# Mutating a nanobody against PpsA

The target is phthiocerol synthesis polyketide synthase type I PpsA from Cyanophyceae, possibly a single domain of it: MSREKIEQWLTDRLASLLGVDREDIDLEKSIFTYGLDSSVALSLTGELEAMLGLELDPILFWEYPKISELSEYLVAELAQK

The starting nanobody is: QVQLQESGGGLVQPGGSLRLSCAASGSLSRINIMGWYRQTPGNQRELVATITELGATKYADSLKGRFTISRENAENTVYLQMNSLKPEDTAIYYCKYWDLQPGKRPIAYWGQGTQVTVSS

Co-folded model of the target and the binder:
């Protein structure tokens, strides 16, 4: 799974949750600026775990709140797997 | 400045049940995640289950179906219902509280732990 595919997945998922076009999602903005709550963030962490075959910290999005930084972290974790 | 007090551990026969409680007090955050981890000698703490202040839950895959996490927000207390206990569930169970604020680094607090022993 490439960094670009992870970014695309996160962007599409966030756009779907917010009911907006993917063009409205900025990879360099904290996802919390869009008003997502803790339950959505925890749910997304679980989806990422299932998709990537990784164990991820429950507070993942608070550690990496920007899609760009989170995607970079996730591709690095996959390479070390 | 969060204090966590676990209770409900003890000795139980295989197949039995226990319910752990963890009460949080102090300067509690509106946005938080509470959960349970467990540790056996010589190993790292492993995730058992977490629950958000809004009630969303996440479980370790191996424990799905046997353990249920819940919380009572009026009491700031999280519970772990453990059913069909096996000797491999023997561990110290730790409560964890994540203080989560937008734009700030998360702060984690740990309880002292409560021993669960599953033995005949």

Numbering runs sequentially along each chain, without an antibody numbering scheme. The nanobody's CDR2 loop faces the target's Asp37, helical Ser38, Ser39 and Leu42, and Glu49. CDR1 and CDR3 meet a hydrophobic patch around the target's Ile59 and Trp62.

All structures and binding outcomes here are computational predictions, not experimental measurements. Each trial mutates the parent sequence, the best design so far.

## Trial 1

Problem: What does changing alanine 56 to asparagine do in CDR2?

Solution: The variant is expected to be a weaker binder. Ala56 packs against the target's Ser39, while the Asn56 variant cannot be placed reliably. The larger side chain may not fit.

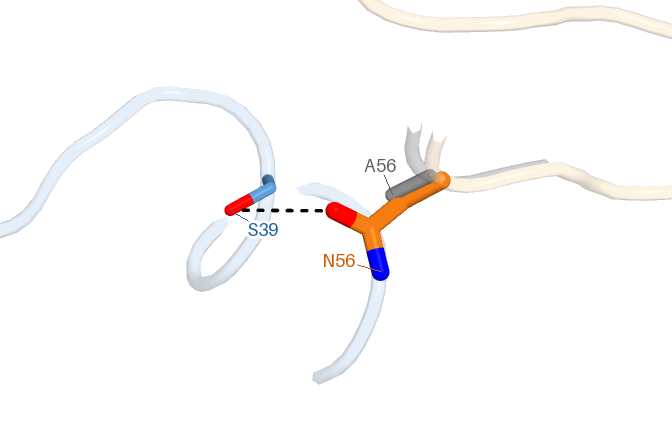
Alanine 56 to asparagine beside Ser39, with the old side chain gray, the new one orange and target residues blue. The close-ups each come from a single predicted structure, whose polar contacts are dashed; the text goes by what most predictions agree on, which may be fewer bonds.

## Trial 2

Problem: How does proline 106 to leucine fare in CDR3?

Solution: It is favored by the calculation and joins the parent sequence. Pro106 lies against the target's Ile59 and Trp62, whereas Leu106 meets Trp62 and Glu63. Its longer nonpolar side chain may cover this helix better.

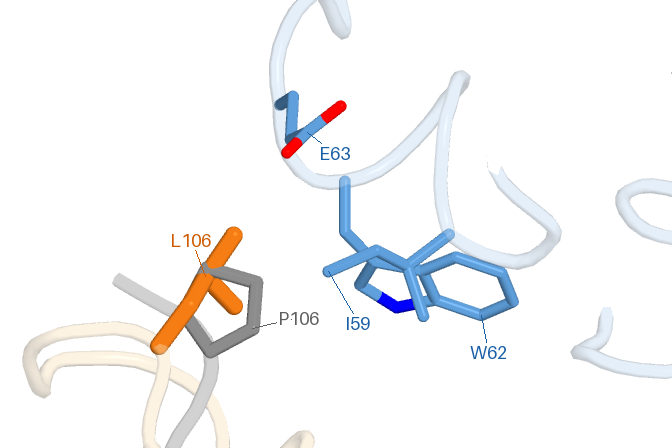
Proline 106 to leucine, with target Ile59, Trp62 and Glu63.

## Trial 3

Problem: What follows from leucine 54 to threonine in CDR2?

Solution: The variant scores below the parent sequence. Threonine trades leucine's packing on the target's Asp37 and Ser39 for a hydrogen bond to Ser39, which apparently does not repay the loss.

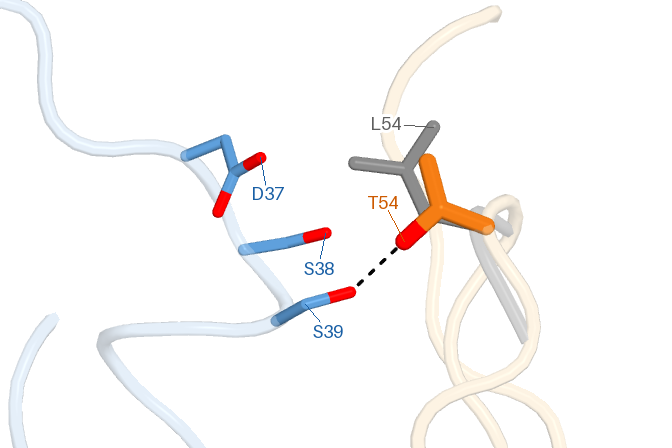
Leucine 54 to threonine, with target Asp37, Ser38 and Ser39.

## Trial 4

Problem: How does tryptophan 98 to histidine affect CDR3?

Solution: The mutation is computed to be unfavorable. Trp98 spans the target's Pro58 and Ile59, but the smaller histidine reaches only Ile59. The binder's Ile33 also shifts from the target's Trp62 to Leu42.

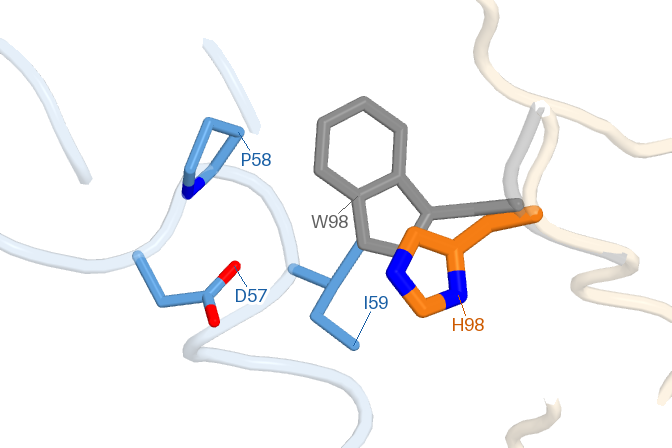
Tryptophan 98 to histidine, with target Asp57, Pro58 and Ile59.

## Trial 5

Problem: What happens on changing leucine 54 to aspartate?

Solution: The change is disfavored by the calculation. Aspartate hydrogen-bonds to the target's Ser39, but gives up leucine's packing and puts negative charge near the target's Asp37. In this loop, the costs seem to outweigh the bond.

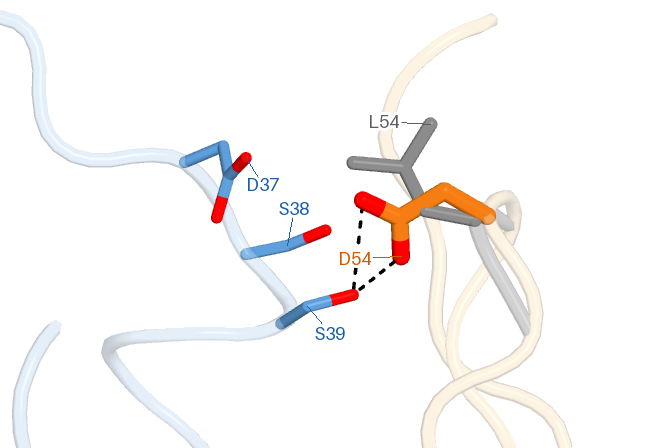
Leucine 54 to aspartate, with target Asp37, Ser38 and Ser39.

## Trial 6

Problem: What is the effect of alanine 56 to valine?

Solution: It is predicted to be severely damaging. Valine still touches the target's Ser39, but the binder's Thr52 loses its packing on Ser38. The branched side chain may nudge CDR2 out of position.

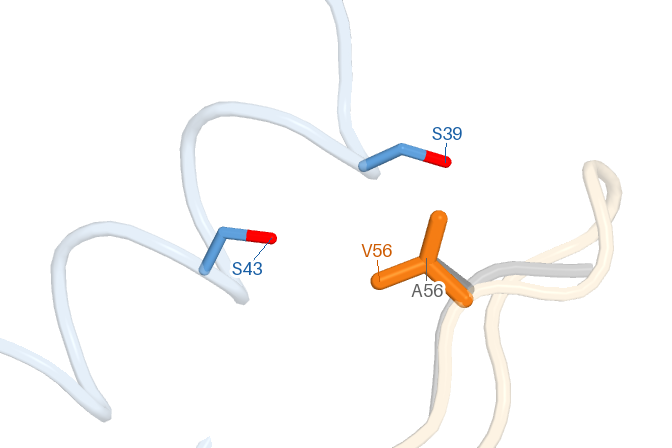
Alanine 56 to valine, with target Ser39 and Ser43.

## Trial 7

Problem: How does threonine 52 to leucine fare in CDR2?

Solution: The variant scores far below the parent sequence, and its placement is uncertain. Thr52 packs on the target's Ser38 and Leu42 and hydrogen-bonds to Ser39. Leucine lacks the hydroxyl and probably crowds the site.

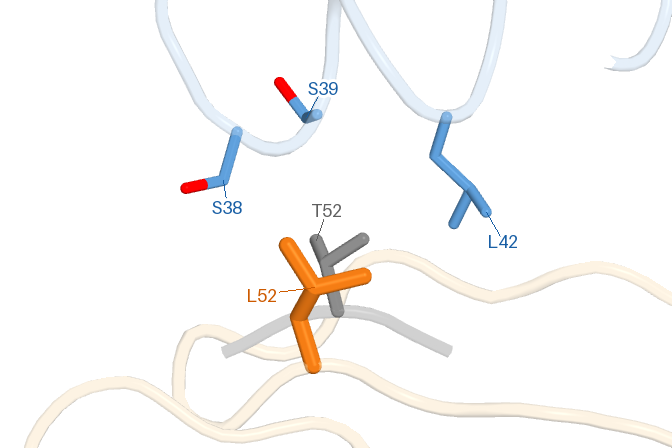
Threonine 52 to leucine, with target Ser38, Ser39 and Leu42.

## Trial 8

Problem: What comes of leucine 54 to tryptophan?

Solution: A much weaker binder is expected, and no dependable complex emerges. Leucine rests on the target's Asp37 and Ser39, where a rigid double ring may be too bulky.

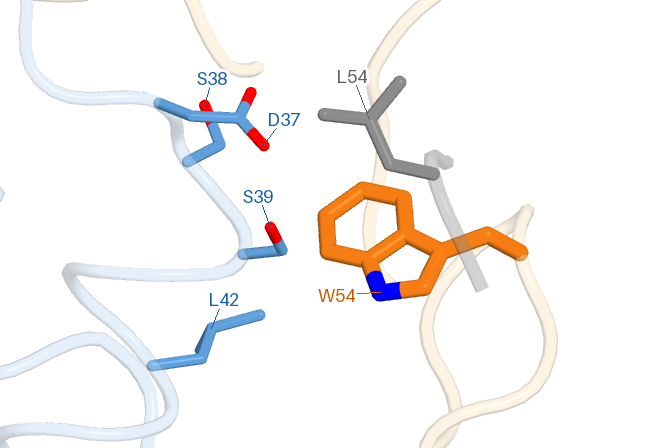
Leucine 54 to tryptophan, with target Asp37, Ser38, Ser39 and Leu42.

## Trial 9

Problem: How does tryptophan 98 to tyrosine compare?

Solution: It scores below the parent sequence. Like histidine, tyrosine keeps the target's Ile59 and loses Pro58, suggesting that one aromatic ring covers too little surface.

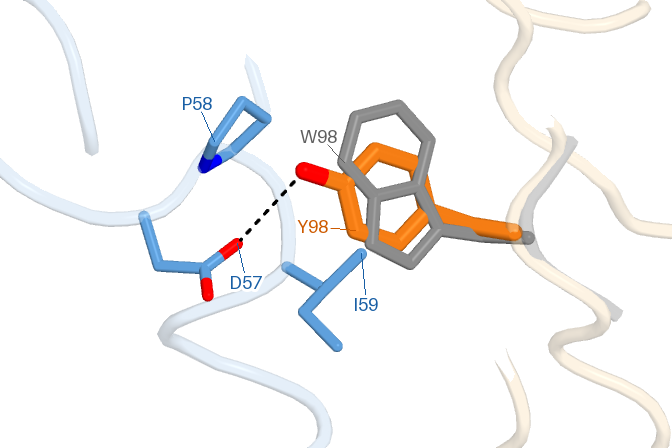
Tryptophan 98 to tyrosine, with target Asp57, Pro58 and Ile59.

## Trial 10

Problem: What does lysine 58 to tyrosine do in CDR2?

Solution: The mutation is computed to be highly unfavorable, leaving the binding geometry in doubt. Lys58 lies along the target's Leu42 and Gly46 and forms a salt bridge with Glu49. Neutral tyrosine cannot supply that charge pairing, a likely reason for the drop.

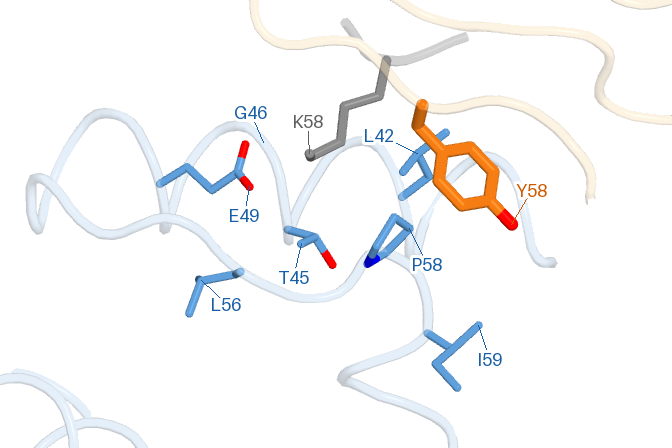
Lysine 58 to tyrosine, with target residues including Leu42, Gly46 and Glu49.

## Trial 11

Problem: What results from alanine 56 to glycine?

Solution: This is predicted to be advantageous, and the parent sequence now carries Gly56 and Leu106. A backbone hydrogen bond to the target's Ser39 replaces alanine's packing. Without a side chain, the loop can probably approach more closely or bend more freely.

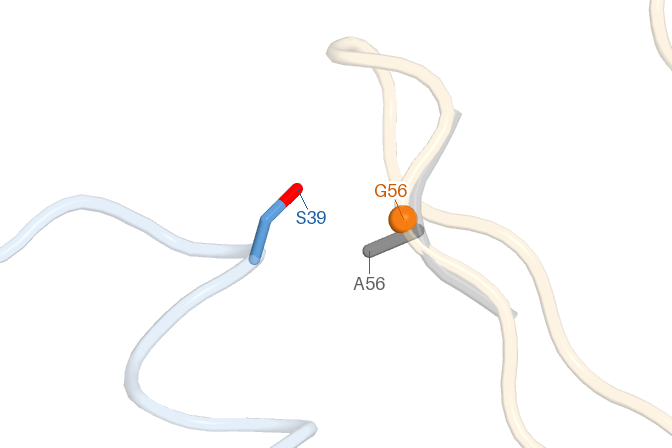
Alanine 56 to glycine, with target Ser39.

## Trial 12

Problem: With Gly56 in place, how does tryptophan 98 to histidine fare?

Solution: It is again disfavored by the calculation. Histidine holds the target's Ile59 but misses Pro58, a gap that the CDR2 change evidently does not offset.

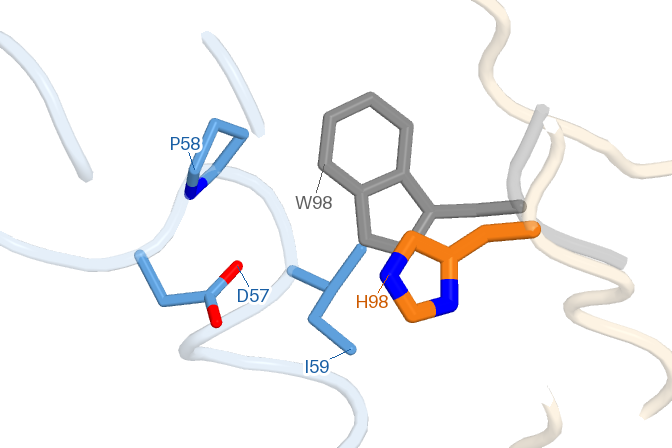
Tryptophan 98 to histidine, with target Asp57, Pro58 and Ile59.

## Trial 13

Problem: With Gly56 in place, how does leucine 54 to aspartate fare?

Solution: The variant is expected to be a stronger binder and becomes the parent sequence. Leu54 here packs only on the target's Asp37. Asp54 packs on Ser38 and Ser39 and hydrogen-bonds to both the backbone and side chain of Ser39, though it remains near Asp37's like charge. The binder's Thr52 and Gly56 lose their hydrogen bonds to Ser39, and Thr52 packs against it instead.

Only Gly56 distinguishes this variant from that of trial 5. Glycine plausibly lets aspartate settle near the start of the target's helix, where backbone NH groups welcome a carboxylate.

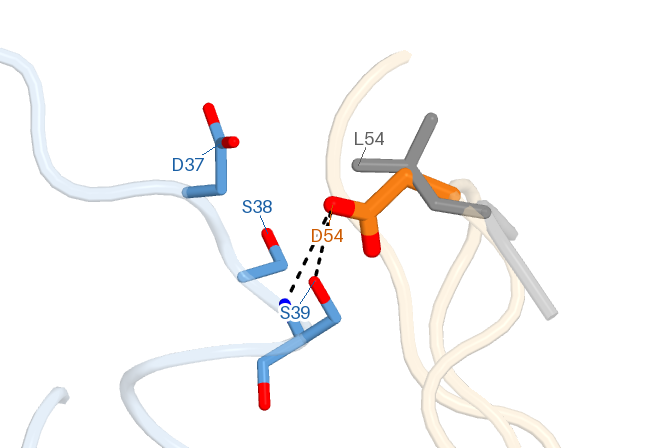
Leucine 54 to aspartate, with target Asp37, Ser38 and Ser39.

## Trial 14

Problem: What does glycine 56 to asparagine do?

Solution: It is predicted to be very damaging, with no reliable arrangement on the target. Gly56 only grazes the target's Ser39 and Leu42, so its value probably lies in the room or loop shape it allows.

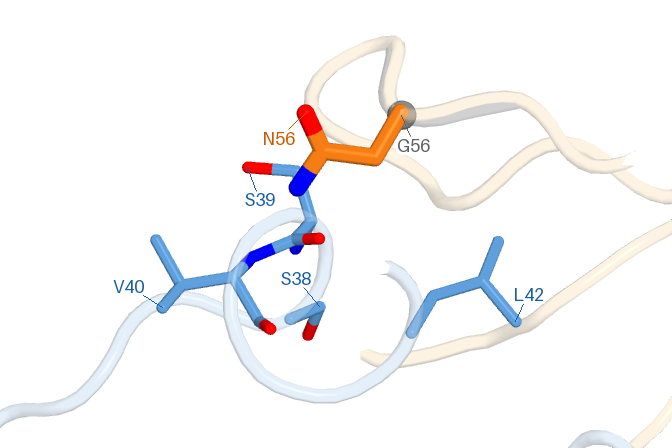
Glycine 56 to asparagine, laid onto the earlier design's pose, with target Ser38, Ser39, Val40 and Leu42.

## Trial 15

Problem: What happens with tryptophan 98 to leucine?

Solution: The variant scores far below the parent sequence and lacks a trustworthy pose. Hydrophobicity alone seems unable to replace tryptophan's broad face on the target's Pro58 and Ile59.

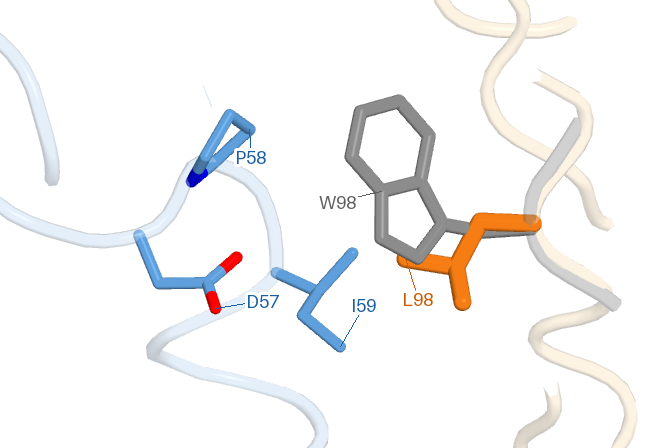
Tryptophan 98 to leucine, laid onto the earlier design's pose, with target Asp57, Pro58 and Ile59.

## Trial 16

Problem: What is the effect of threonine 52 to tryptophan?

Solution: It is strongly disfavored by the calculation, and the complex is uncertain. Thr52 nestles among the target's Ser38, Ser39 and Leu42, a space that appears too tight for tryptophan, as for leucine.

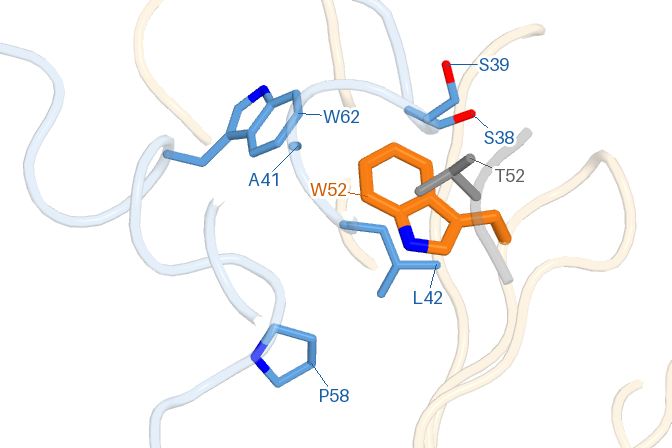
Threonine 52 to tryptophan, with target residues including Ser38, Ser39 and Leu42.

## Trial 17

Problem: How does glutamate 53 to threonine fare in CDR2?

Solution: The variant is expected to be a far weaker binder and cannot be positioned with confidence. Glu53 hydrogen-bonds to the target's Ser38, which the shorter, uncharged threonine may fail to reach.

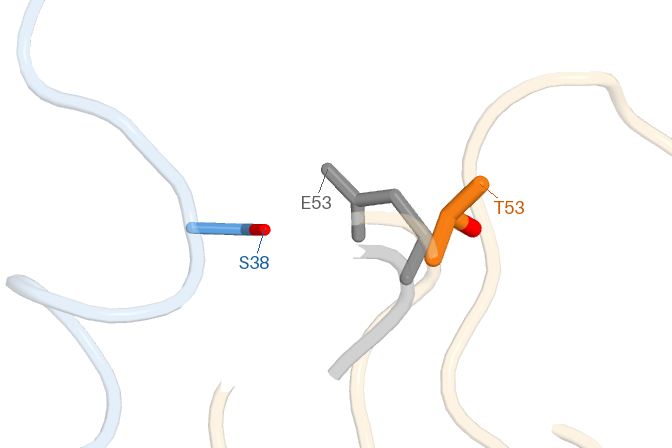
Glutamate 53 to threonine, with target Ser38.

## Trial 18

Problem: What follows from tryptophan 98 to isoleucine?

Solution: The change is computed to be very unfavorable, without a convincing bound structure. Like leucine, isoleucine probably cannot reproduce the flat ring surface that covers the target's Pro58 and Ile59.

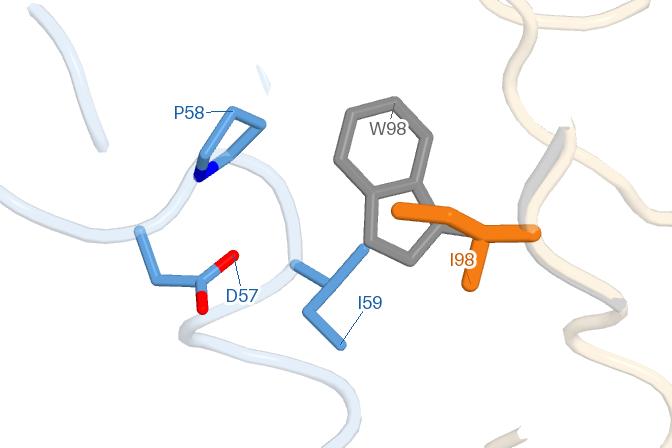
Tryptophan 98 to isoleucine, laid onto the earlier design's pose, with target Asp57, Pro58 and Ile59.

## The final design and what the target favors

The best design combines proline 106 to leucine, alanine 56 to glycine and leucine 54 to aspartate. It scores far above the start and has a confidently predicted interface: QVQLQESGGGLVQPGGSLRLSCAASGSLSRINIMGWYRQTPGNQRELVATITEDGGTKYADSLKGRFTISRENAENTVYLQMNSLKPEDTAIYYCKYWDLQPGKRLIAYWGQGTQVTVSS

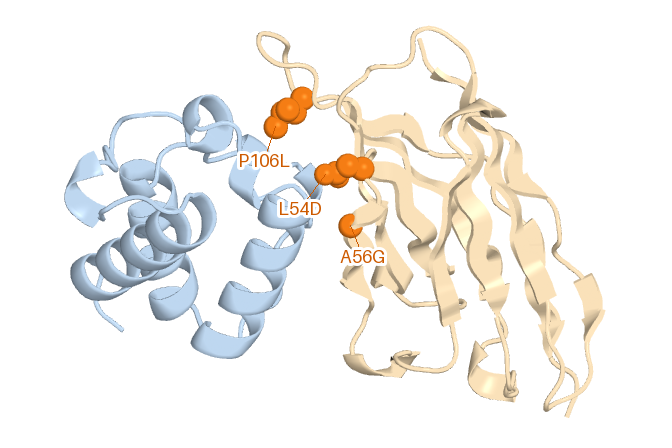
The final complex, with the target pale blue, the binder pale orange and side chains that differ from the start as orange spheres.

Across the target's Pro58, Ile59 and Trp62, the predictions favor broad nonpolar cover. The binder's Trp98 outperforms every replacement tried, and Leu106 extends to the target's Glu63. The binder's Ile33, Thr50, Leu100 and framework Leu47 also pack on this patch, though no trial tests them.

Around the target's Ser38 and Ser39, they favor a closely fitting, polar CDR2: compact Thr52, hydrogen-bonding Glu53, and Gly56 with Asp54. The binder's Lys58 supplies a long, positive side chain for the target's Glu49.

The calculations argue against bulky residues at binder positions 52 and 54, a side chain at 56, smaller residues at 98, and giving up Glu53 or Lys58. Aspartate at 54 is favored only alongside Gly56, so a rejected mutation can merit another look once a neighbor changes.